Scientist: The target is a GST N-terminal domain-containing protein from the Terrabacteria group: MEKQIKLYSNTGCSKCAMLKKWMAMKQIPYEELNISENEEARQNLLAKGYRQLPQIEIDGEIIEFEEYNDILKYV

The starting binder is a nanobody: EVQLVESGGGVVQPGGSLRLSCAASGFILSEGDSYWYRQAAGIERELIAAIRRSGRTKYVDSVKGRFTISRDNSENTMYLQMNSLRAEDTGLYYCATMRVGDSGIIDEYWGQGTLVTVSS

Co-folded model of the target and the binder:
């Protein structure tokens, strides 16, 4: 079953840019959801209580990670 | 302390116009993205217009061509010009603003709303 990976970001977010570069280097496909451009994504993120970017959602669940390699456990 | 204060709501006939204002203090509107939302009775609050830091604007289809969002940076105020008003535009109109810092922290602020009633 293919995992649906969504990355919540914003333009000008340095941490978001770093994660996107790492995801590209690892060839992990994802849908980017820029919360300045995507109101549904913004409301979804805020309704779940998140006030920090970036966030990664896999199959509808926001995952927690301490380092980028932790993400590999989900893909 | 950040405050957003909406004004300009009122009662208007169909086909009429209103201009809403959102005056900000404690926050520089040009440093964030700003929004107008509306909420009709019994319906979830919906985004209707946005103006980005860059000045670029976006509208939902139901208001496109009738409403115009703008920002006056010298007055730290944003506006919603509403033309060709319809009964379905009746609702409580909120302004909101959001900034995401370098660290990724999201700051979001809301006004208390101003009521628009379009009655025949």
């Amino acid at each position: 079953m293919e995992k649906q990976i969504k990355l919540y970001s914003n333009t000008g977010c340095s941490k978001c840019a770093m994660l996107k570069k790492w995801m590209a280097m690892k060839q992990i496909p994802y849908e980017e959801l820029n919360i300045s451009e995507n109101e549904e994504a913004r409301q979804n993120l805020l309704a779940k209580g998140y006030r920090q970017l970036p966030q990664i959602e896999i199959d509808g669940e926001i995952i927690e990670f301490e380092e980028y390699n932790d993400i590999l456990k989900y893909v | 302390e950040v405050q957003l204060v909406e004004s300009g709501g009122g009662v208007v006939q169909p086909g009429g116009s209103l201009r809403l204002s959102c005056a900000a203090s404690g926050f520089i509107l040009s440093e964030g993205d700003s929004y107008w939302y509306r909420q009709a009775a019994g319906i979830e609050r919906e985004l209707i217009a946005a103006i980005r830091r860059s000045g670029r604007t976006k509208y939902v289809d139901s208001v496109k061509g009738r409403f115009t969002i703008s920002r006056d940076n010298s007055e730290n105020t944003m506006y919603l010009q509403m033309n060709s008003l319809r009964a379905e535009d009746t609702g409580l109109y909120y302004c909101a603003t959001m900034r995401v810092g370098d660290s990724g922290i999201i700051d979001e602020y809301w006004g208390q709303g101003t009521l628009v009633t379009v009655s025949s």

Where do they meet?

Colleague: The site spans the target's loop residues N10, I35 to E37 and R51 to L53, plus a helical face bearing E39, R42, Q43 and L46. The nanobody's CDR3 pairs with the target's backbone at R51 and L53, CDR1 and CDR2 sit around target S36 and E37, and framework residues Y37 and L47 meet the helix. Numbering is sequential along each chain. Every structure and outcome here is a prediction, not a measurement.

Scientist: Binder R53 in CDR2 hydrogen-bonds to the target's T11 backbone, and M98 in CDR3 rests against target I35 and R42. Does R53→N/M98→F favour or disfavour binding?

Colleague: It strongly disfavours predicted binding, so the starting design remains our reference. No reliable pose emerges, and either mutation could be responsible.

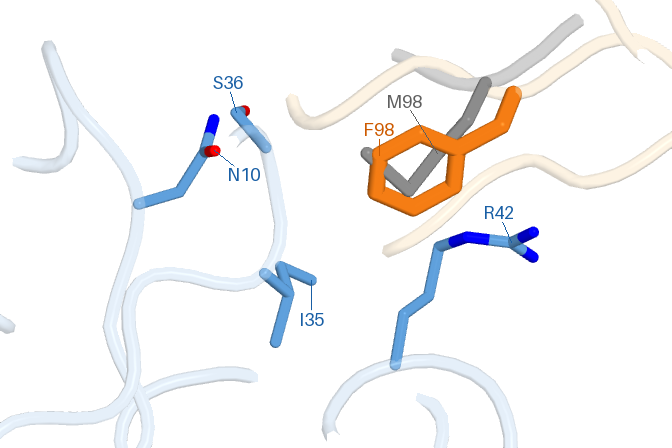
M98→F is shown near target N10, I35, S36 and R42, with the old side chain gray, the new one orange and target residues blue. Each close-up shows one of several predicted models, with close polar atoms joined by dashes; a bond that most other predictions lack is treated as absent in the text.

Scientist: D33 in CDR1 hydrogen-bonds to target S36. Would dropping D33→Y mean missing a better binder?

Colleague: No, predicted binding declines. The pose is uncertain, but tyrosine may be too large to replace that short polar contact.

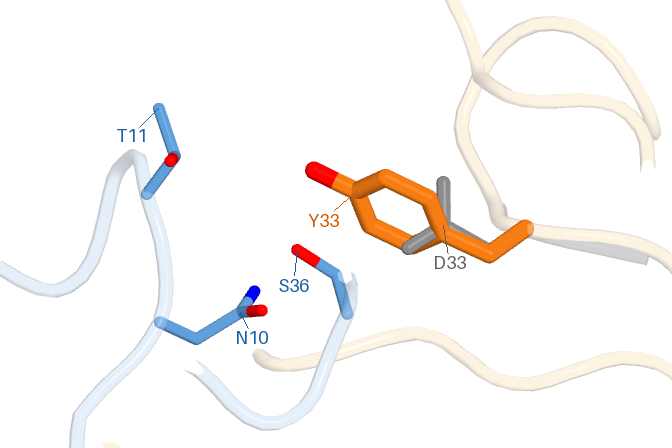
D33→Y is shown near target N10, T11 and S36.

Scientist: In CDR3, the S103 backbone hydrogen-bonds to target Q52, while I105 grazes target R51 and Q52. If we make S103→D/I105→Q, do we lose affinity?

Colleague: No, we gain predicted affinity, and this variant becomes the reference. Both positions keep their contacts, and binder E108 adds a salt bridge to target R51. Extra negative charge may suit this basic neighbourhood, or glutamine may suit an exposed position; neither mutation is isolated.

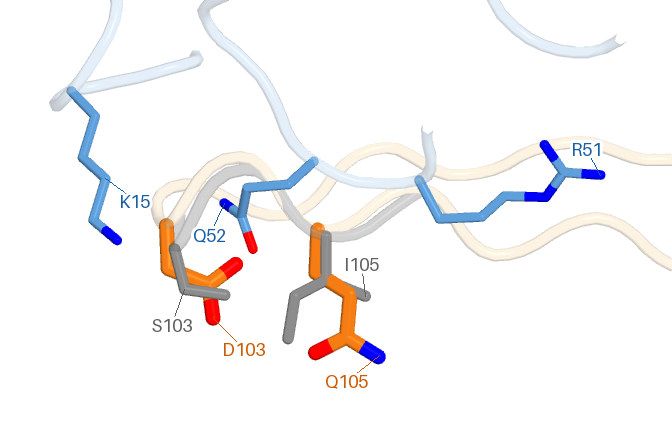
S103→D/I105→Q is shown near target K15, R51 and Q52.

Scientist: The backbone of G104 in CDR3 hydrogen-bonds to target Q52 and L53. Which direction does affinity move with G104→A?

Colleague: Sharply downward in the prediction, with no dependable pose. Such close backbone pairing probably requires glycine's small size or unusual flexibility.

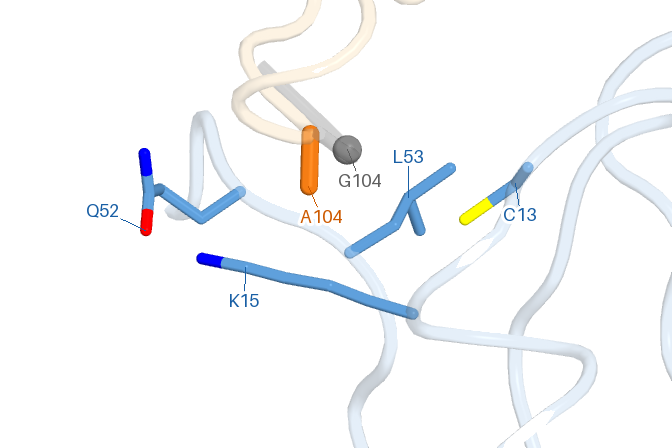
G104→A is shown near target C13, K15, Q52 and L53.

Scientist: Back at binder M98, against target I35 and R42, does M98→Y do anything to binding?

Colleague: Yes, it weakens predicted binding. Tyrosine still touches R42 and hydrogen-bonds to the I35 backbone, but binder D33 loses target S36 and binder I106 loses target I35. The rigid ring may displace neighbours that flexible methionine accommodates.

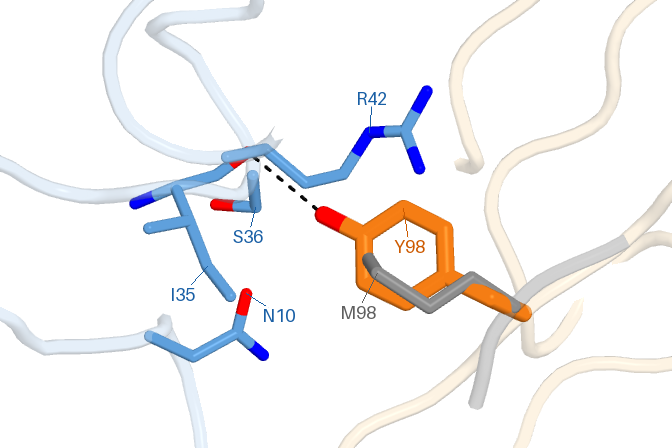
M98→Y is shown near target N10, I35, S36 and R42.

Scientist: E108 in CDR3 forms salt bridges with target R42 and R51. Does E108→H favour or disfavour binding?

Colleague: It favours predicted binding and joins the reference. Histidine hydrogen-bonds to R42 and takes over contact with target L46 from binder I106. Binder Y37 gains contacts with target E39 and Q43, as does binder R52 with target E37. Better seating along the helix may outweigh the lost salt bridges.

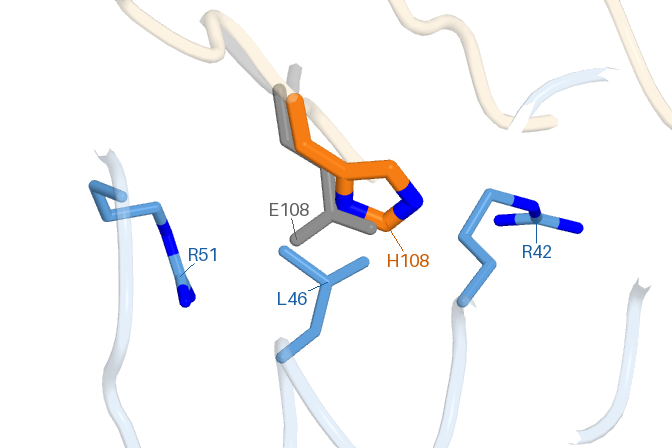
E108→H is shown near target R42, L46 and R51.

Scientist: Y35 in CDR1 leans on target R42, and binder G104 holds target Q52 and L53. Would skipping Y35→Q/G104→Y mean missing a better binder?

Colleague: No, predicted binding falls steeply, without a trustworthy pose. Since even alanine is poorly tolerated at 104, tyrosine there is suspect, though the mutation at 35 may contribute.

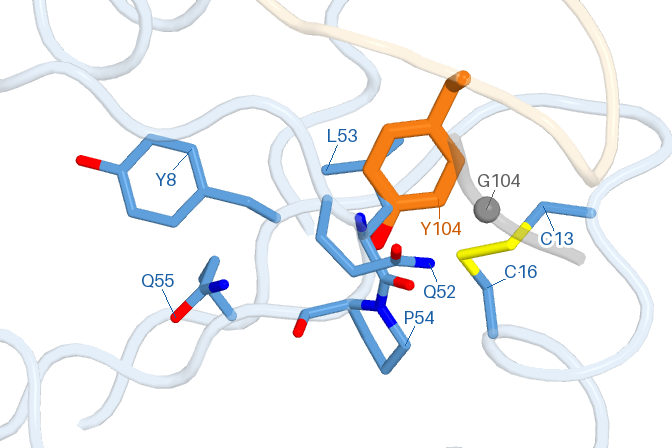
G104→Y is laid onto the earlier design's pose, near target C13, C16, Q52, L53 and P54.

Scientist: Binder D33 bonds to target S36, and D102 in CDR3 pairs with the backbone of target S14 and K15. With D33→H/D102→N, do we lose affinity?

Colleague: Yes, predicted affinity falls. H33 keeps the S36 bond and presses against that residue, and binder V100 gains target I35, but N102 retains only S14. Removing negative charge near K15 may hurt, though the two mutations can't be separated.

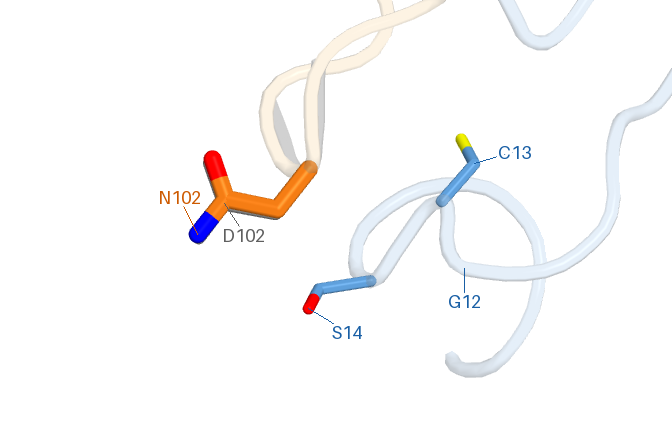
D102→N is shown near target G12, C13 and S14.

Scientist: R52 in CDR2 hydrogen-bonds to the target's S36 backbone and lies against its E37. Which way does affinity move with R52→K?

Colleague: Predicted affinity stays about level, and the reference stands. Lysine keeps the S36 bond, and binder K58 gains a salt bridge to E37, perhaps offsetting hydrogen bonds lost elsewhere.

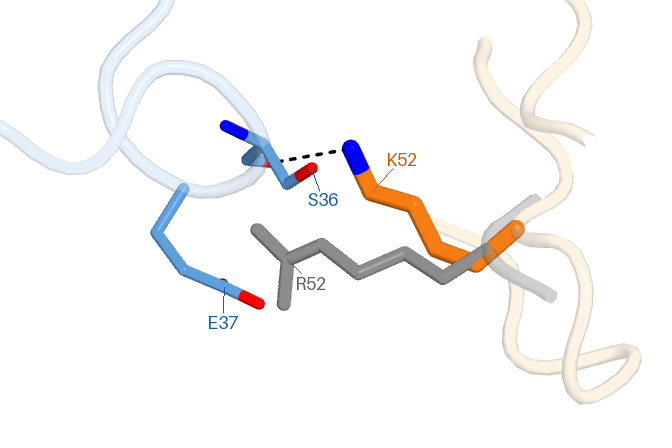
R52→K is shown near target S36 and E37.

Scientist: Does replacing that same arginine beside target S36 and E37 with serine, R52→S, do anything?

Colleague: Yes, it greatly weakens predicted binding. Serine makes no lasting contact, and despite some gains elsewhere, binder D33 loses target S36 and binder Y37 loses target E39. The position seems to need more reach.

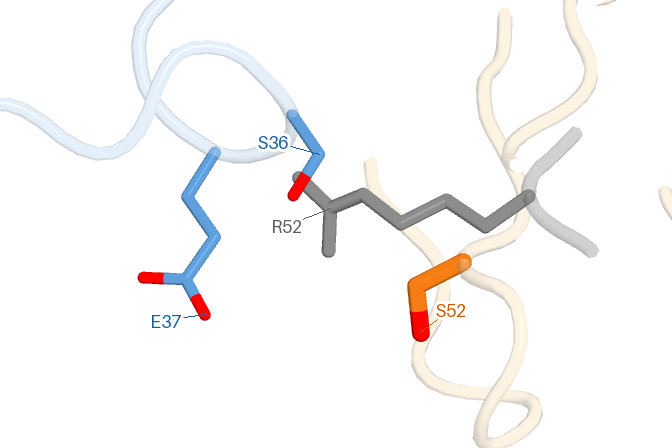
R52→S is shown near target S36 and E37.

Scientist: I106 in CDR3 nestles among target I35, R51, Q52 and L53, pairing with the R51 backbone. Does I106→V favour or disfavour binding?

Colleague: It strongly disfavours computed binding. Valine keeps the R51 to L53 contacts and touches target L45, but loses I35. Binder D33, L47 and R52 also shed contacts, so isoleucine's extra carbon may help seat the whole nanobody.

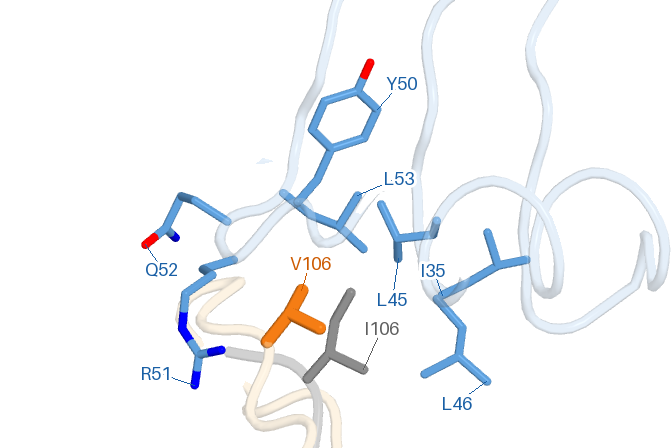
I106→V is shown near target I35, L45, R51, Q52 and L53.

Scientist: Binder Y35 rests on target R42. Would leaving out Y35→A mean missing a better binder?

Colleague: No, binding is expected to decline. Alanine has no stable target contact, and binder M98 and D102 lose target S36 and K15, respectively. The ring probably gives arginine a broad surface to lie on.

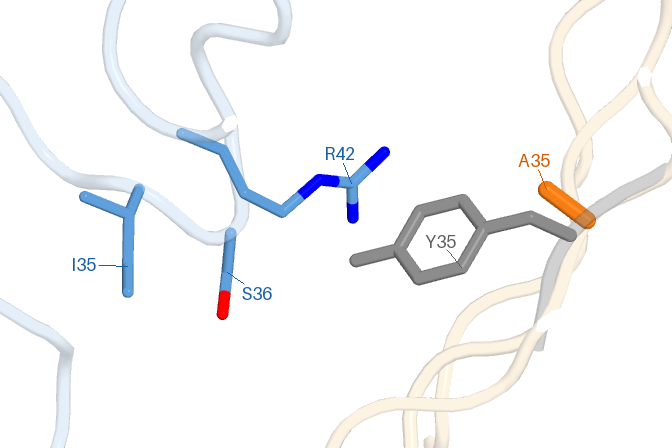
Y35→A is shown near target I35, S36 and R42.

Scientist: Take that tyrosine on target R42 together with V100 in CDR3, which touches target N10 and L53. Does Y35→W/V100→G cost affinity?

Colleague: Yes, modelled affinity falls. Tryptophan still meets R42, while glycine only brushes N10. Lost valine packing is a plausible cause, but tryptophan could share the blame.

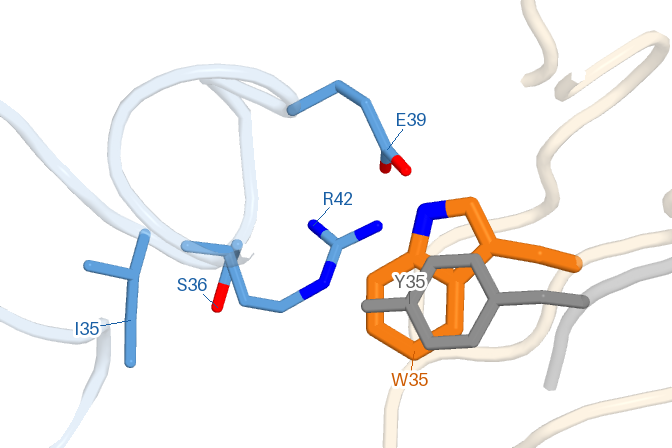
Y35→W is shown near target I35, S36, E39 and R42.

Scientist: Staying with binder V100 against target N10 and L53, where does V100→H move affinity?

Colleague: Far downward, by the prediction. No convincing pose results, but a larger, polar ring may fit poorly in the space valine fills.

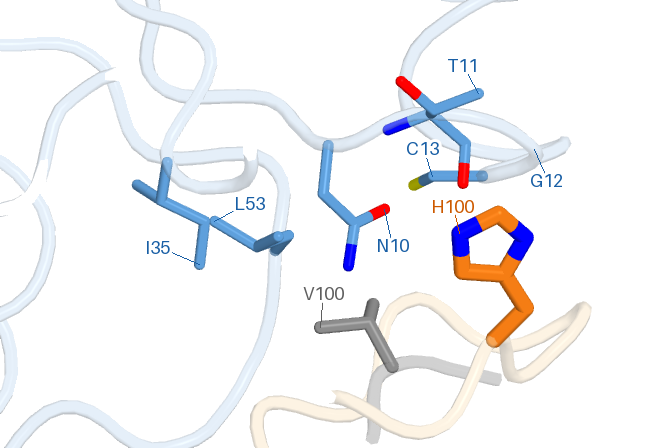
V100→H is shown near target N10, C13, I35 and L53.

Scientist: Binder H108 hydrogen-bonds to target R42 and touches target L46. Does H108→Y do anything?

Colleague: Not really; it's predicted to be neutral, so histidine stays. Tyrosine keeps L46 without the R42 bond, suggesting that a ring against the leucine matters more than that bond.

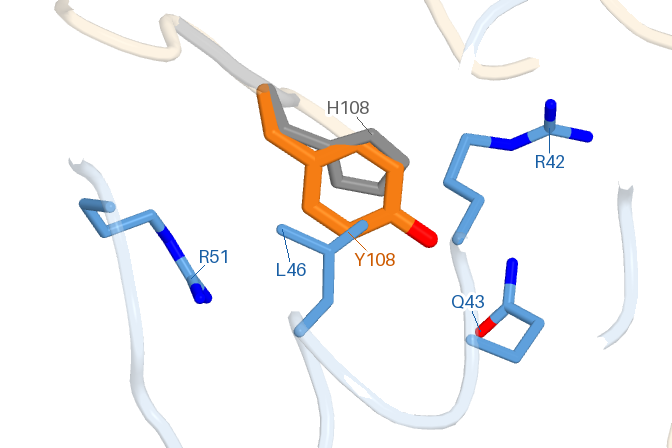
H108→Y is shown near target R42, Q43, L46 and R51.

Scientist: With binder R52 contacting target S36 and E37, does R52→E favour or disfavour binding?

Colleague: It disfavours predicted binding. Glutamate puts negative charge beside E37, which probably repels it. CDR3 contacts shift too, with binder D102 losing its backbone bonds to target S14 and K15.

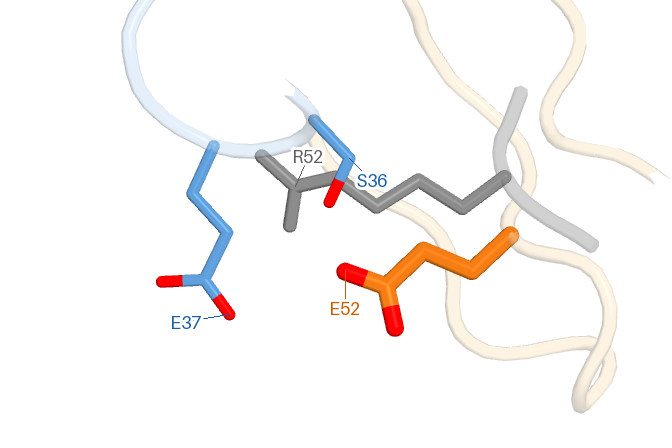
R52→E is shown near target S36 and E37.

Scientist: G101 in CDR3 only skims target G12 and C13. Would dropping G101→L mean missing a better binder?

Colleague: No, predicted binding drops sharply. Leucine finds no consistent partner, and binder D33, R52 and D102 lose contacts. Glycine may matter here for the loop shape it permits.

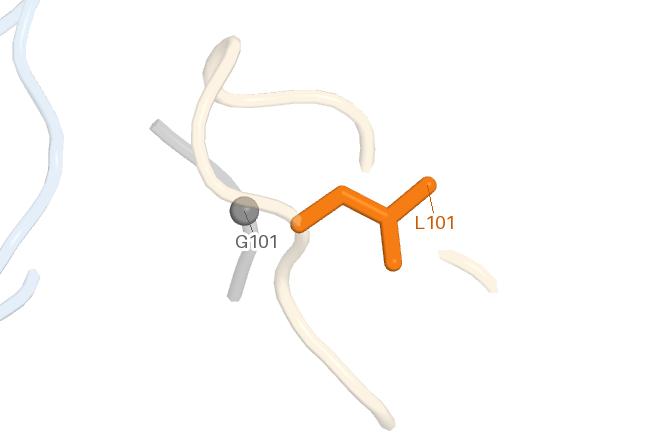
G101→L is shown with no target residue close enough to draw.

Scientist: If we make R52→Y, replacing the arginine that bonds to the target's S36 backbone and touches its E37, do we lose affinity?

Colleague: No, predicted affinity rises, and this becomes the reference. Tyrosine lies against both residues. Binder Y35 gains a hydrogen bond to the S36 backbone, and binder D102 gains one to target S14 while losing target K15. Covering this loop appears to matter more than positive charge.

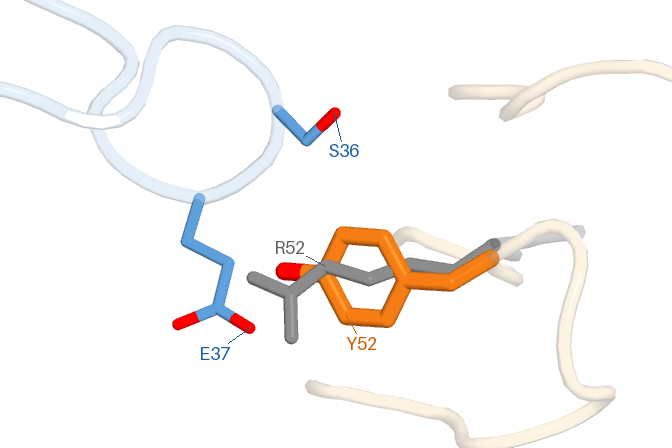
R52→Y is shown near target S36 and E37.

Scientist: Which variant ranks highest overall?

Colleague: The one carrying R52→Y/S103→D/I105→Q/E108→H, predicted to bind far better than the start, with a confidently modelled interface: EVQLVESGGGVVQPGGSLRLSCAASGFILSEGDSYWYRQAAGIERELIAAIYRSGRTKYVDSVKGRFTISRDNSENTMYLQMNSLRAEDTGLYYCATMRVGDDGQIDHYWGQGTLVTVSS

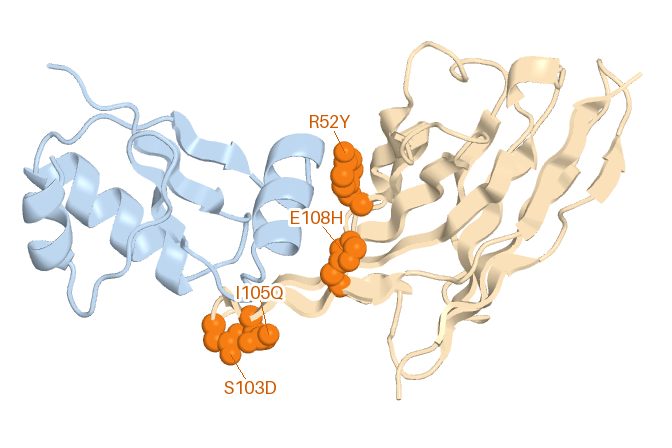
The final complex is shown with the target pale blue, the binder pale orange and side chains that differ from the start as orange spheres.

Scientist: So what does this target want from a binder?

Colleague: The predictions favour a CDR3 fitted closely to the target's R51 to L53 backbone, with glycine at binder position 104 and isoleucine at 106 reaching target I35. They favour compact valine at 100, flexible methionine at 98 and glycine at 101. Binder D102 holds target S14, while D103 and Q105 are supported only as a pair.

Around that core, they favour rings at binder positions 35, 52 and 108, against target R42, the S36 to E37 loop and L46, respectively. Binder D33 supplies a short polar contact to target S36. In the final model, framework Y37 and L47 meet the helix and binder R56 forms a salt bridge with target E37, though no variant tests them.

The predictions argue against enlarging either glycine, putting rings at 33, 98 or 100, trimming 35 or 106, or making 52 small or acidic. Even a single carbon added at 104 or removed at 106 carries a large predicted cost.